Engineer: The target is an ASPIC/UnbV domain-containing protein from Thermoanaerobaculum: MKGYREVKVTLTGKRITCDPDPAVLYYKAGPDCVRFTFPGIPKNVDSVVIRWKDGQRPLFAGMGSAPSSVGSHLPDLITQGNCQVDGRYPYAVELYDAHGQLVAEVDPEVENQGDPP

The starting nanobody, numbered sequentially along its chain, is: QVQLVESGGGLVQAGDSLRLSCAASGRTSDIFLMAWFRQAPGKEREFVAAIIWSGGSTYYADSVRGRFTISKDNAKNTVNLRMNSLKSEDTAIYYCAAATAIILMRFKFAKFYDYWGQGTQVTVSS

This is the structural model for those sequences.
Amino acid sequence: MKGYREVKVTLTGKRITCDPDPAVLYYKAGPDCVRFTFPGIPKNVDSVVIRWKDGQRPLFAGMGSAPSSVGSHLPDLITQGNCQVDGRYPYAVELYDAHGQLVAEVDPEVENQGDPP
Amino acid sequence: QVQLVESGGGLVQAGDSLRLSCAASGRTSDIFLMAWFRQAPGKEREFVAAIIWSGGSTYYADSVRGRFTISKDNAKNTVNLRMNSLKSEDTAIYYCAAATAIILMRFKFAKFYDYWGQGTQVTVSS
């Protein structure tokens, strides 16, 4: 692990913002991983699903969690491993309530490359 | 694409043990989480147990905690469910499920899982 780029996930009304989008990773120089944080996410959000788009290779080998760094009821999510393949890796962030109903969804992107230009 | 095939179901008596297996094939490197769900006649599909594929952390429904054990065999891309102290209430079709999505907090919602096996019947007689 050569460090992480924080992606702040916020919700205003039904609009999710991921900042930055795209998240840029440098798997040789770092950062090569993402840390998702959930600042100010409403307490009716009970689950987060990070969904890769069909047909693409996985960017990360896994994901762990850590206590929230931003005072959220949702823990931080930290990706593990980087496939070390250049590309754009679109994904979805989906927020669900305690009943499993979709609250909001957005389709951000990771740009993965070896070194900065 | 991931394909899942369950095996090991059958008819047993209350108090017996049984071991279910789920073989995964295809793009198994895409799997984040494997789980077992079950469905009794006339009821909704319910969560039983889950295992995080890379780290091996396990999670259980309260009704099975202490009696059931989920485990994985990475070399064979299989997930097993050892069911001890079986009760008539455990009678159901047991489904293997896989999620390629990363799920924070709640593993119990079937809609979060992308791939499903055909199911294997477990019947516990008294």

Analyst: All structures here are modelled, and their effects on binding are predicted rather than measured.

Engineer: What happens if the first step changes binder Ile52 to Asn in CDR2 and Ile102 to Phe in CDR3?

Analyst: The pair is expected to enhance affinity and becomes the parent sequence. Asn52 hydrogen-bonds to the target's Met63 backbone, where isoleucine had no steady contact. Position 102 keeps its backbone bond to target Ile50 but trades Met63 for a largely hydrophobic patch: Ile50, Trp52, Phe60, Ala61, Leu77 and Thr79. Binder Asp30 and Thr100 also engage target Arg57, and Phe32 reaches Ala61. This step cannot apportion credit between the replacements.

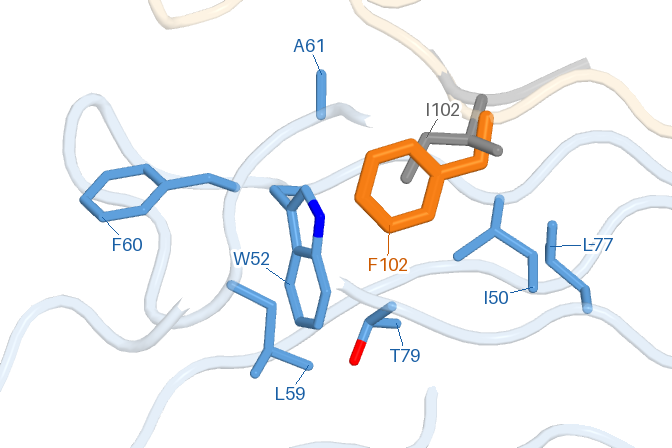
Ile102 to Phe near target Ile50, Trp52 and Phe60, with the old side chain gray, the new one orange and target residues blue. Dashes in these pictures mark polar contacts in a single prediction; the text goes by what most predictions agree on, which may be fewer bonds.

Engineer: What about Phe112 to Arg, in CDR3?

Analyst: That is expected to reduce affinity sharply. Phenylalanine rests against target Ser47, Val49 and Tyr96, while arginine yields no reliable pose. A charge probably suits this surface poorly.

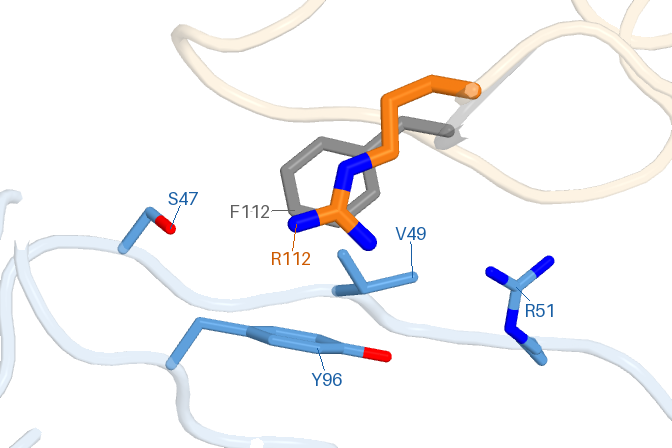
Phe112 to Arg near target Ser47, Val49 and Tyr96.

Engineer: And Leu104 to Ile, in the same loop?

Analyst: Affinity is expected to rise, so Ile104 is carried forward. It preserves leucine's backbone bond to target Val48 and packing against Phe38, Val48 and Pro75, and adds Leu77. Binder Met105 also meets target Leu74, and Lys111 meets Gly100. Branching nearer the backbone may fit better here.

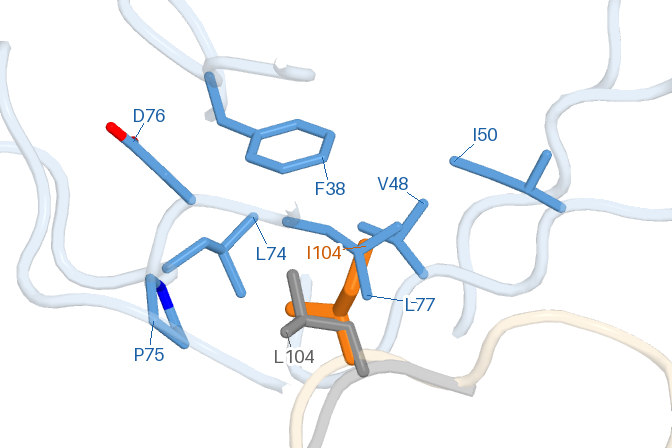
Leu104 to Ile among target Phe38, Val48, Pro75 and Leu77.

Engineer: Suppose we revert Phe102 to Ile.

Analyst: A large reduction in affinity is expected. Isoleucine holds target Ile50 and Leu77 but lets go of Trp52, Phe60 and Ala61, and binder Lys111 stops packing against Gly100. With Asn52 still present, this isolates the ring's value, probably its reach to the target's aromatics.

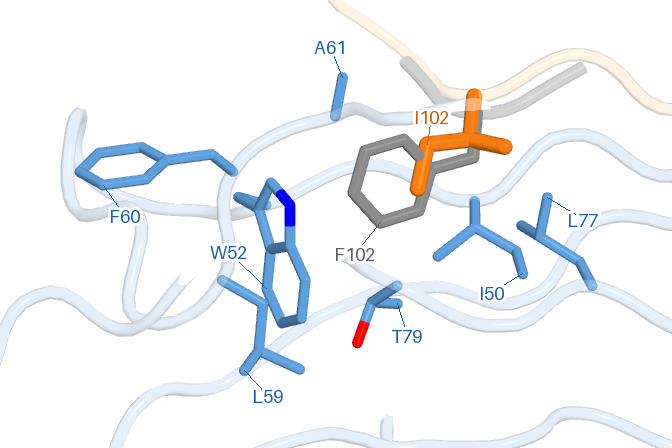
Phe102 to Ile near target Ile50, Trp52, Phe60 and Leu77.

Engineer: How does Phe102 to Asp fare?

Analyst: It is expected to reduce affinity greatly, and no dependable pose emerges. Aspartate would put a short, charged group in the oily patch the ring covers, which is likely costly.

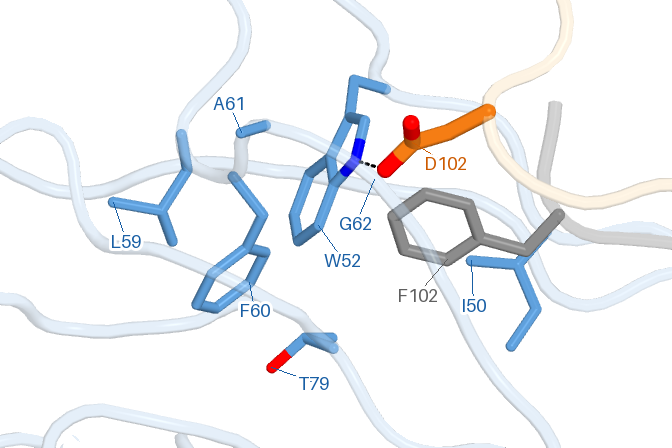
Phe102 to Asp near target Ile50, Trp52 and Phe60.

Engineer: Take Ser54 to Glu in CDR2, together with Ile104 to Val.

Analyst: Affinity is expected to stay about level, and the parent sequence stands. Glutamate lies against target Gly62, whose backbone serine had hydrogen-bonded. Valine retains all of isoleucine's contacts, so it seems tolerated, though the replacements could offset each other.

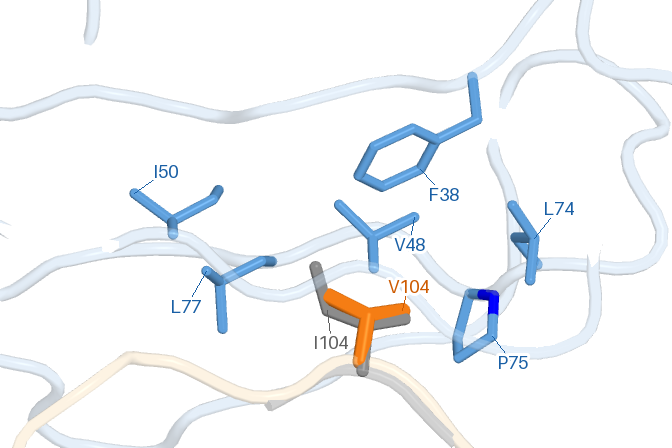
Ile104 to Val among target Phe38, Val48, Pro75 and Leu77.

Engineer: What does Ile103 to Trp do in CDR3?

Analyst: It is expected to reduce affinity substantially. Isoleucine only grazes target Val48, and tryptophan merely brushes Val48 and Leu77, while binder Lys111 loses its packing on Gly100. These small changes don't explain so large a drop.

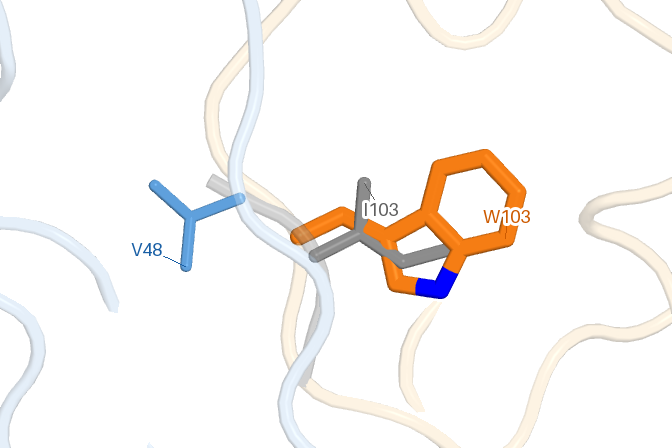
Ile103 to Trp beside target Val48.

Engineer: Consider Phe102 to Met with Lys111 to Ile, both in CDR3.

Analyst: Together they are expected to reduce affinity steeply. Methionine keeps the backbone bond and reaches target Trp52, Phe60 and Met63, but no longer packs against Ile50, Ala61 or Leu77. Lysine lay against target Tyr96 and Gly100 and hydrogen-bonded to the latter's backbone; isoleucine only skims Gly100. The binder shifts, releasing target Arg57. Either replacement could be responsible.

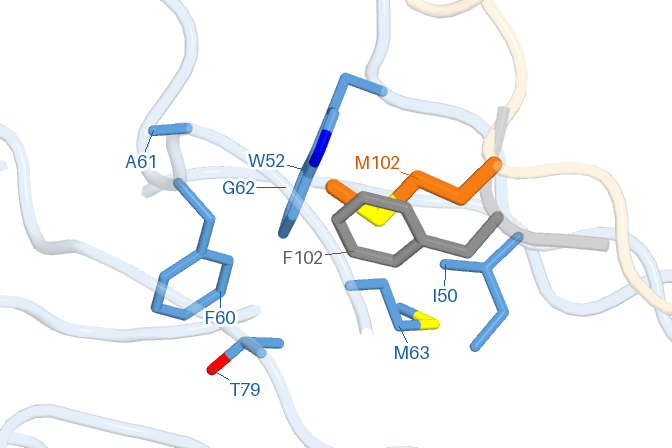
Phe102 to Met near target Trp52, Phe60 and Met63.

Engineer: And Ile104 to Tyr?

Analyst: Expect a major reduction in affinity. Tyrosine keeps the backbone bond and target Pro75 and Leu77, but loses packing against Phe38 and Val48. The binder moves, finding new contacts with target Trp52, Met63 and Val49 while surrendering Arg57. The ring is probably too large for isoleucine's place.

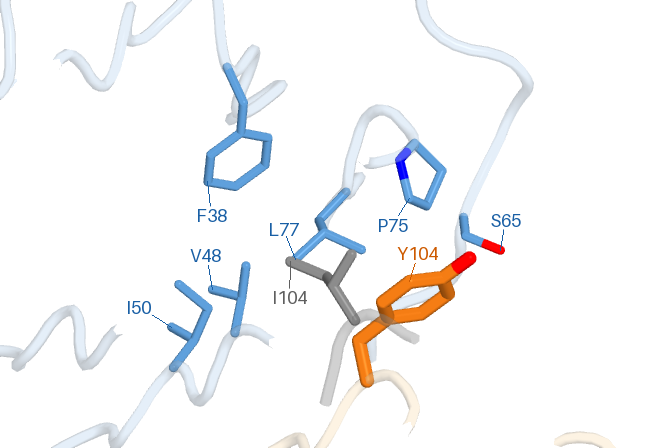
Ile104 to Tyr near target Phe38, Val48, Pro75 and Leu77.

Engineer: What about Ile104 to Trp?

Analyst: This too is expected to reduce affinity greatly. The backbone bond survives, but the side chain exchanges target Phe38 and Val48 for Ser47 and Leu74. Despite fresh contacts elsewhere, the salt bridge and hydrogen bond to target Arg57 disappear. Excess bulk is again the likely cause.

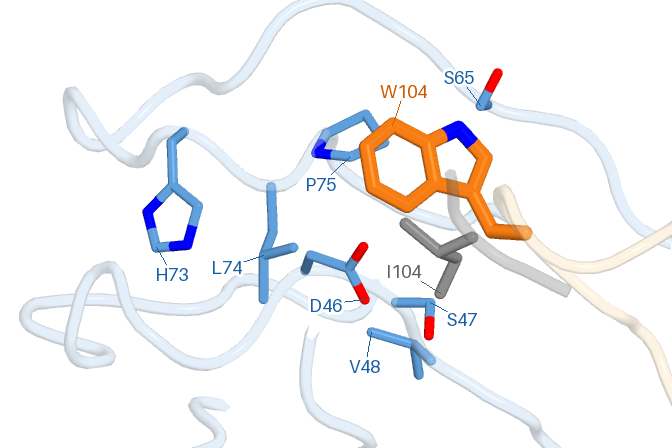
Ile104 to Trp near target Ser47, Leu74 and Pro75.

Engineer: How about Phe112 to Tyr?

Analyst: Affinity is expected to fall sharply, with no trustworthy pose. Tyrosine adds only a hydroxyl, so the site by target Ser47, Val49 and Tyr96 may lack room or a partner for it.

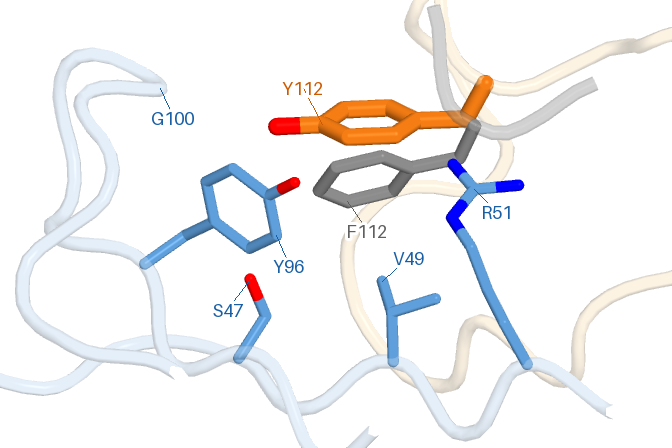
Phe112 to Tyr near target Ser47, Val49 and Tyr96.

Engineer: What follows from Ala101 to Val plus Ile103 to Phe, in CDR3?

Analyst: The combination is expected to reduce affinity considerably. Valine sits against target Arg51, as alanine did. Phe103 gains Leu77 and a backbone bond to Ile50 on the target, but binder Phe102 loses Leu77 and Lys111 loses Tyr96. Bulk at 103 may disturb the loop, consistent with tryptophan there, but valine could contribute.

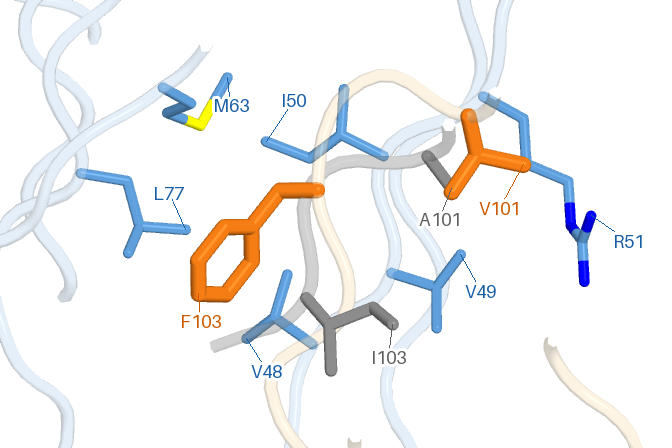
Ile103 to Phe and Ala101 to Val near target Ile50, Arg51 and Leu77.

Engineer: And Phe112 to Leu?

Analyst: A large loss of affinity is expected. Leucine retains target Val49 but misses Ser47 and Tyr96. The pose changes, separating binder Asp30 from target Arg57 and Phe32 from Ala61. Alongside arginine and tyrosine, this suggests the site needs a flat, wholly nonpolar ring.

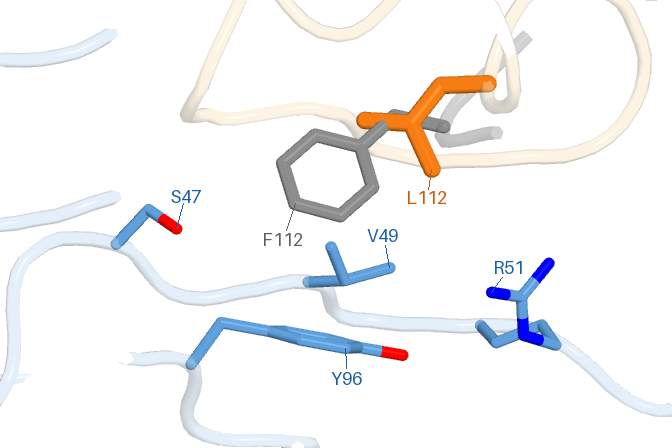
Phe112 to Leu near target Ser47, Val49 and Tyr96.

Engineer: What does Arg106 to Ser do, in CDR3?

Analyst: It is expected to enhance affinity and joins the parent sequence. Arginine lay against target Asp46 and Ser47, forming a salt bridge with Asp46; serine instead makes a backbone hydrogen bond to Ser47. The bridge may not repay the cost of immobilizing arginine and stripping away its water.

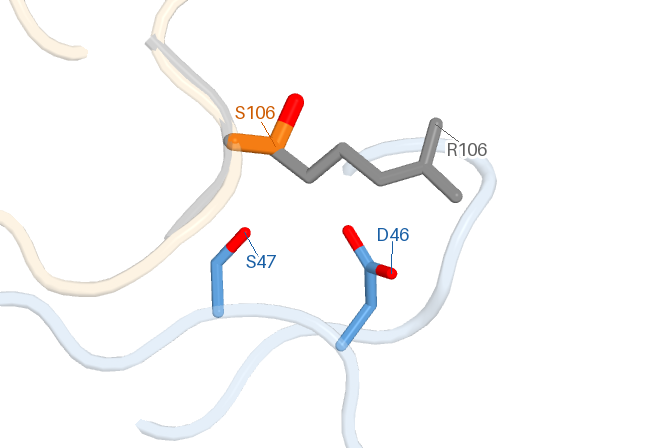
Arg106 to Ser beside target Asp46 and Ser47.

Engineer: And its neighbor, Met105 to Gly?

Analyst: Enhanced affinity is expected, so the parent sequence takes Gly105. Methionine pressed against target Pro75, whereas glycine scarcely reaches Asp46 and Ser47, and binder Ser54 loses packing against Gly62. The contacts don't explain the gain; perhaps glycine lets the loop bend more comfortably.

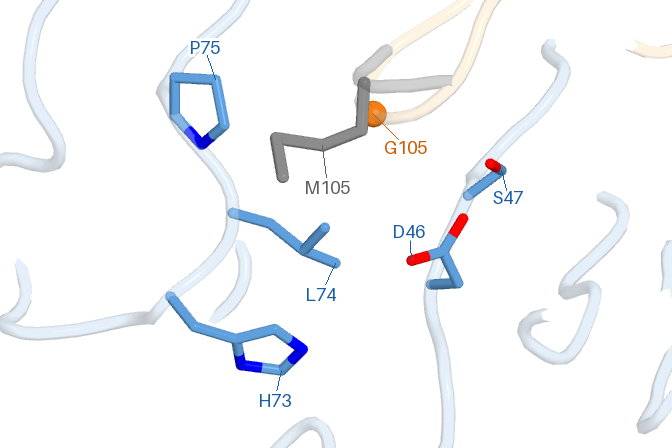
Met105 to Gly near target Asp46, Ser47 and Pro75.

Engineer: What about Ser29 to Gly, in CDR1?

Analyst: Affinity is expected to remain essentially unchanged, so serine stays. Both residues only graze target Phe60. Binder Arg27 loses its hydrogen bond to the target's Gly55 backbone, at little apparent cost.

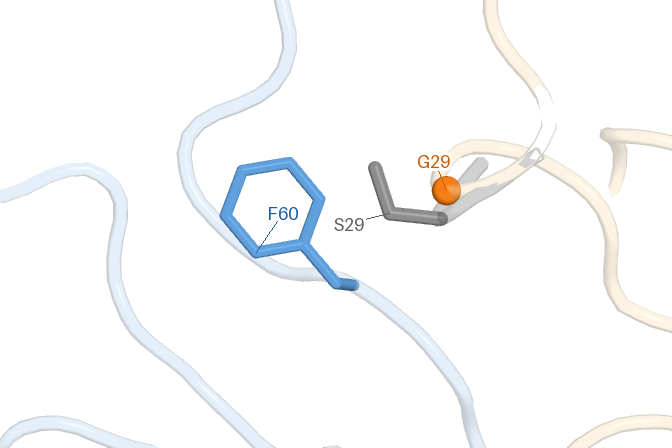
Ser29 to Gly beside target Phe60.

Engineer: Which design comes out best overall?

Analyst: The one combining Ile52 to Asn, Ile102 to Phe, Leu104 to Ile, Met105 to Gly and Arg106 to Ser. Its interface is confidently modelled, and it is expected to have much greater affinity than the start: QVQLVESGGGLVQAGDSLRLSCAASGRTSDIFLMAWFRQAPGKEREFVAAINWSGGSTYYADSVRGRFTISKDNAKNTVNLRMNSLKSEDTAIYYCAAATAFIIGSFKFAKFYDYWGQGTQVTVSS

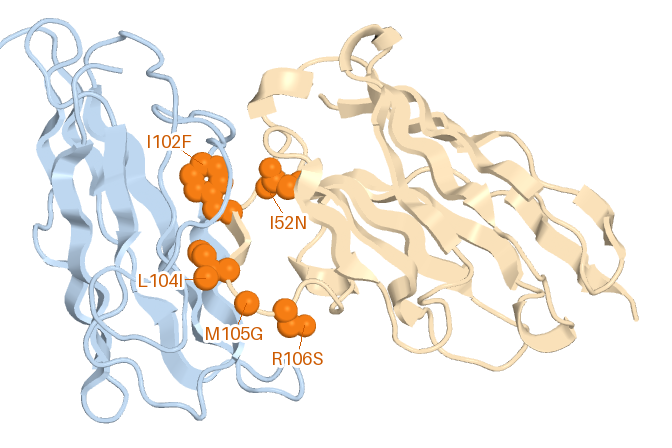
The final complex, with the target pale blue, the binder pale orange and side chains that differ from the start as orange spheres.

Engineer: So what does this target want from a binder?

Analyst: The predictions favor a CDR3 that pairs its backbone with the target strand at Val48 and Ile50, anchored by fitted hydrophobic side chains. Binder position 102 prefers phenylalanine against target Trp52 and Phe60. Position 104 prefers isoleucine, or possibly valine, by target Phe38 and Pro75. Position 112 needs phenylalanine against target Val49 and Tyr96.

Small residues are favored at binder 105 and 106. The best design also retains Lys111 at target Gly100 and Asp30 at target Arg57, though neither is varied alone. The predictions argue against charge at 102 or 112, large rings at 103 or 104, and even the modest move to tyrosine or leucine at 112.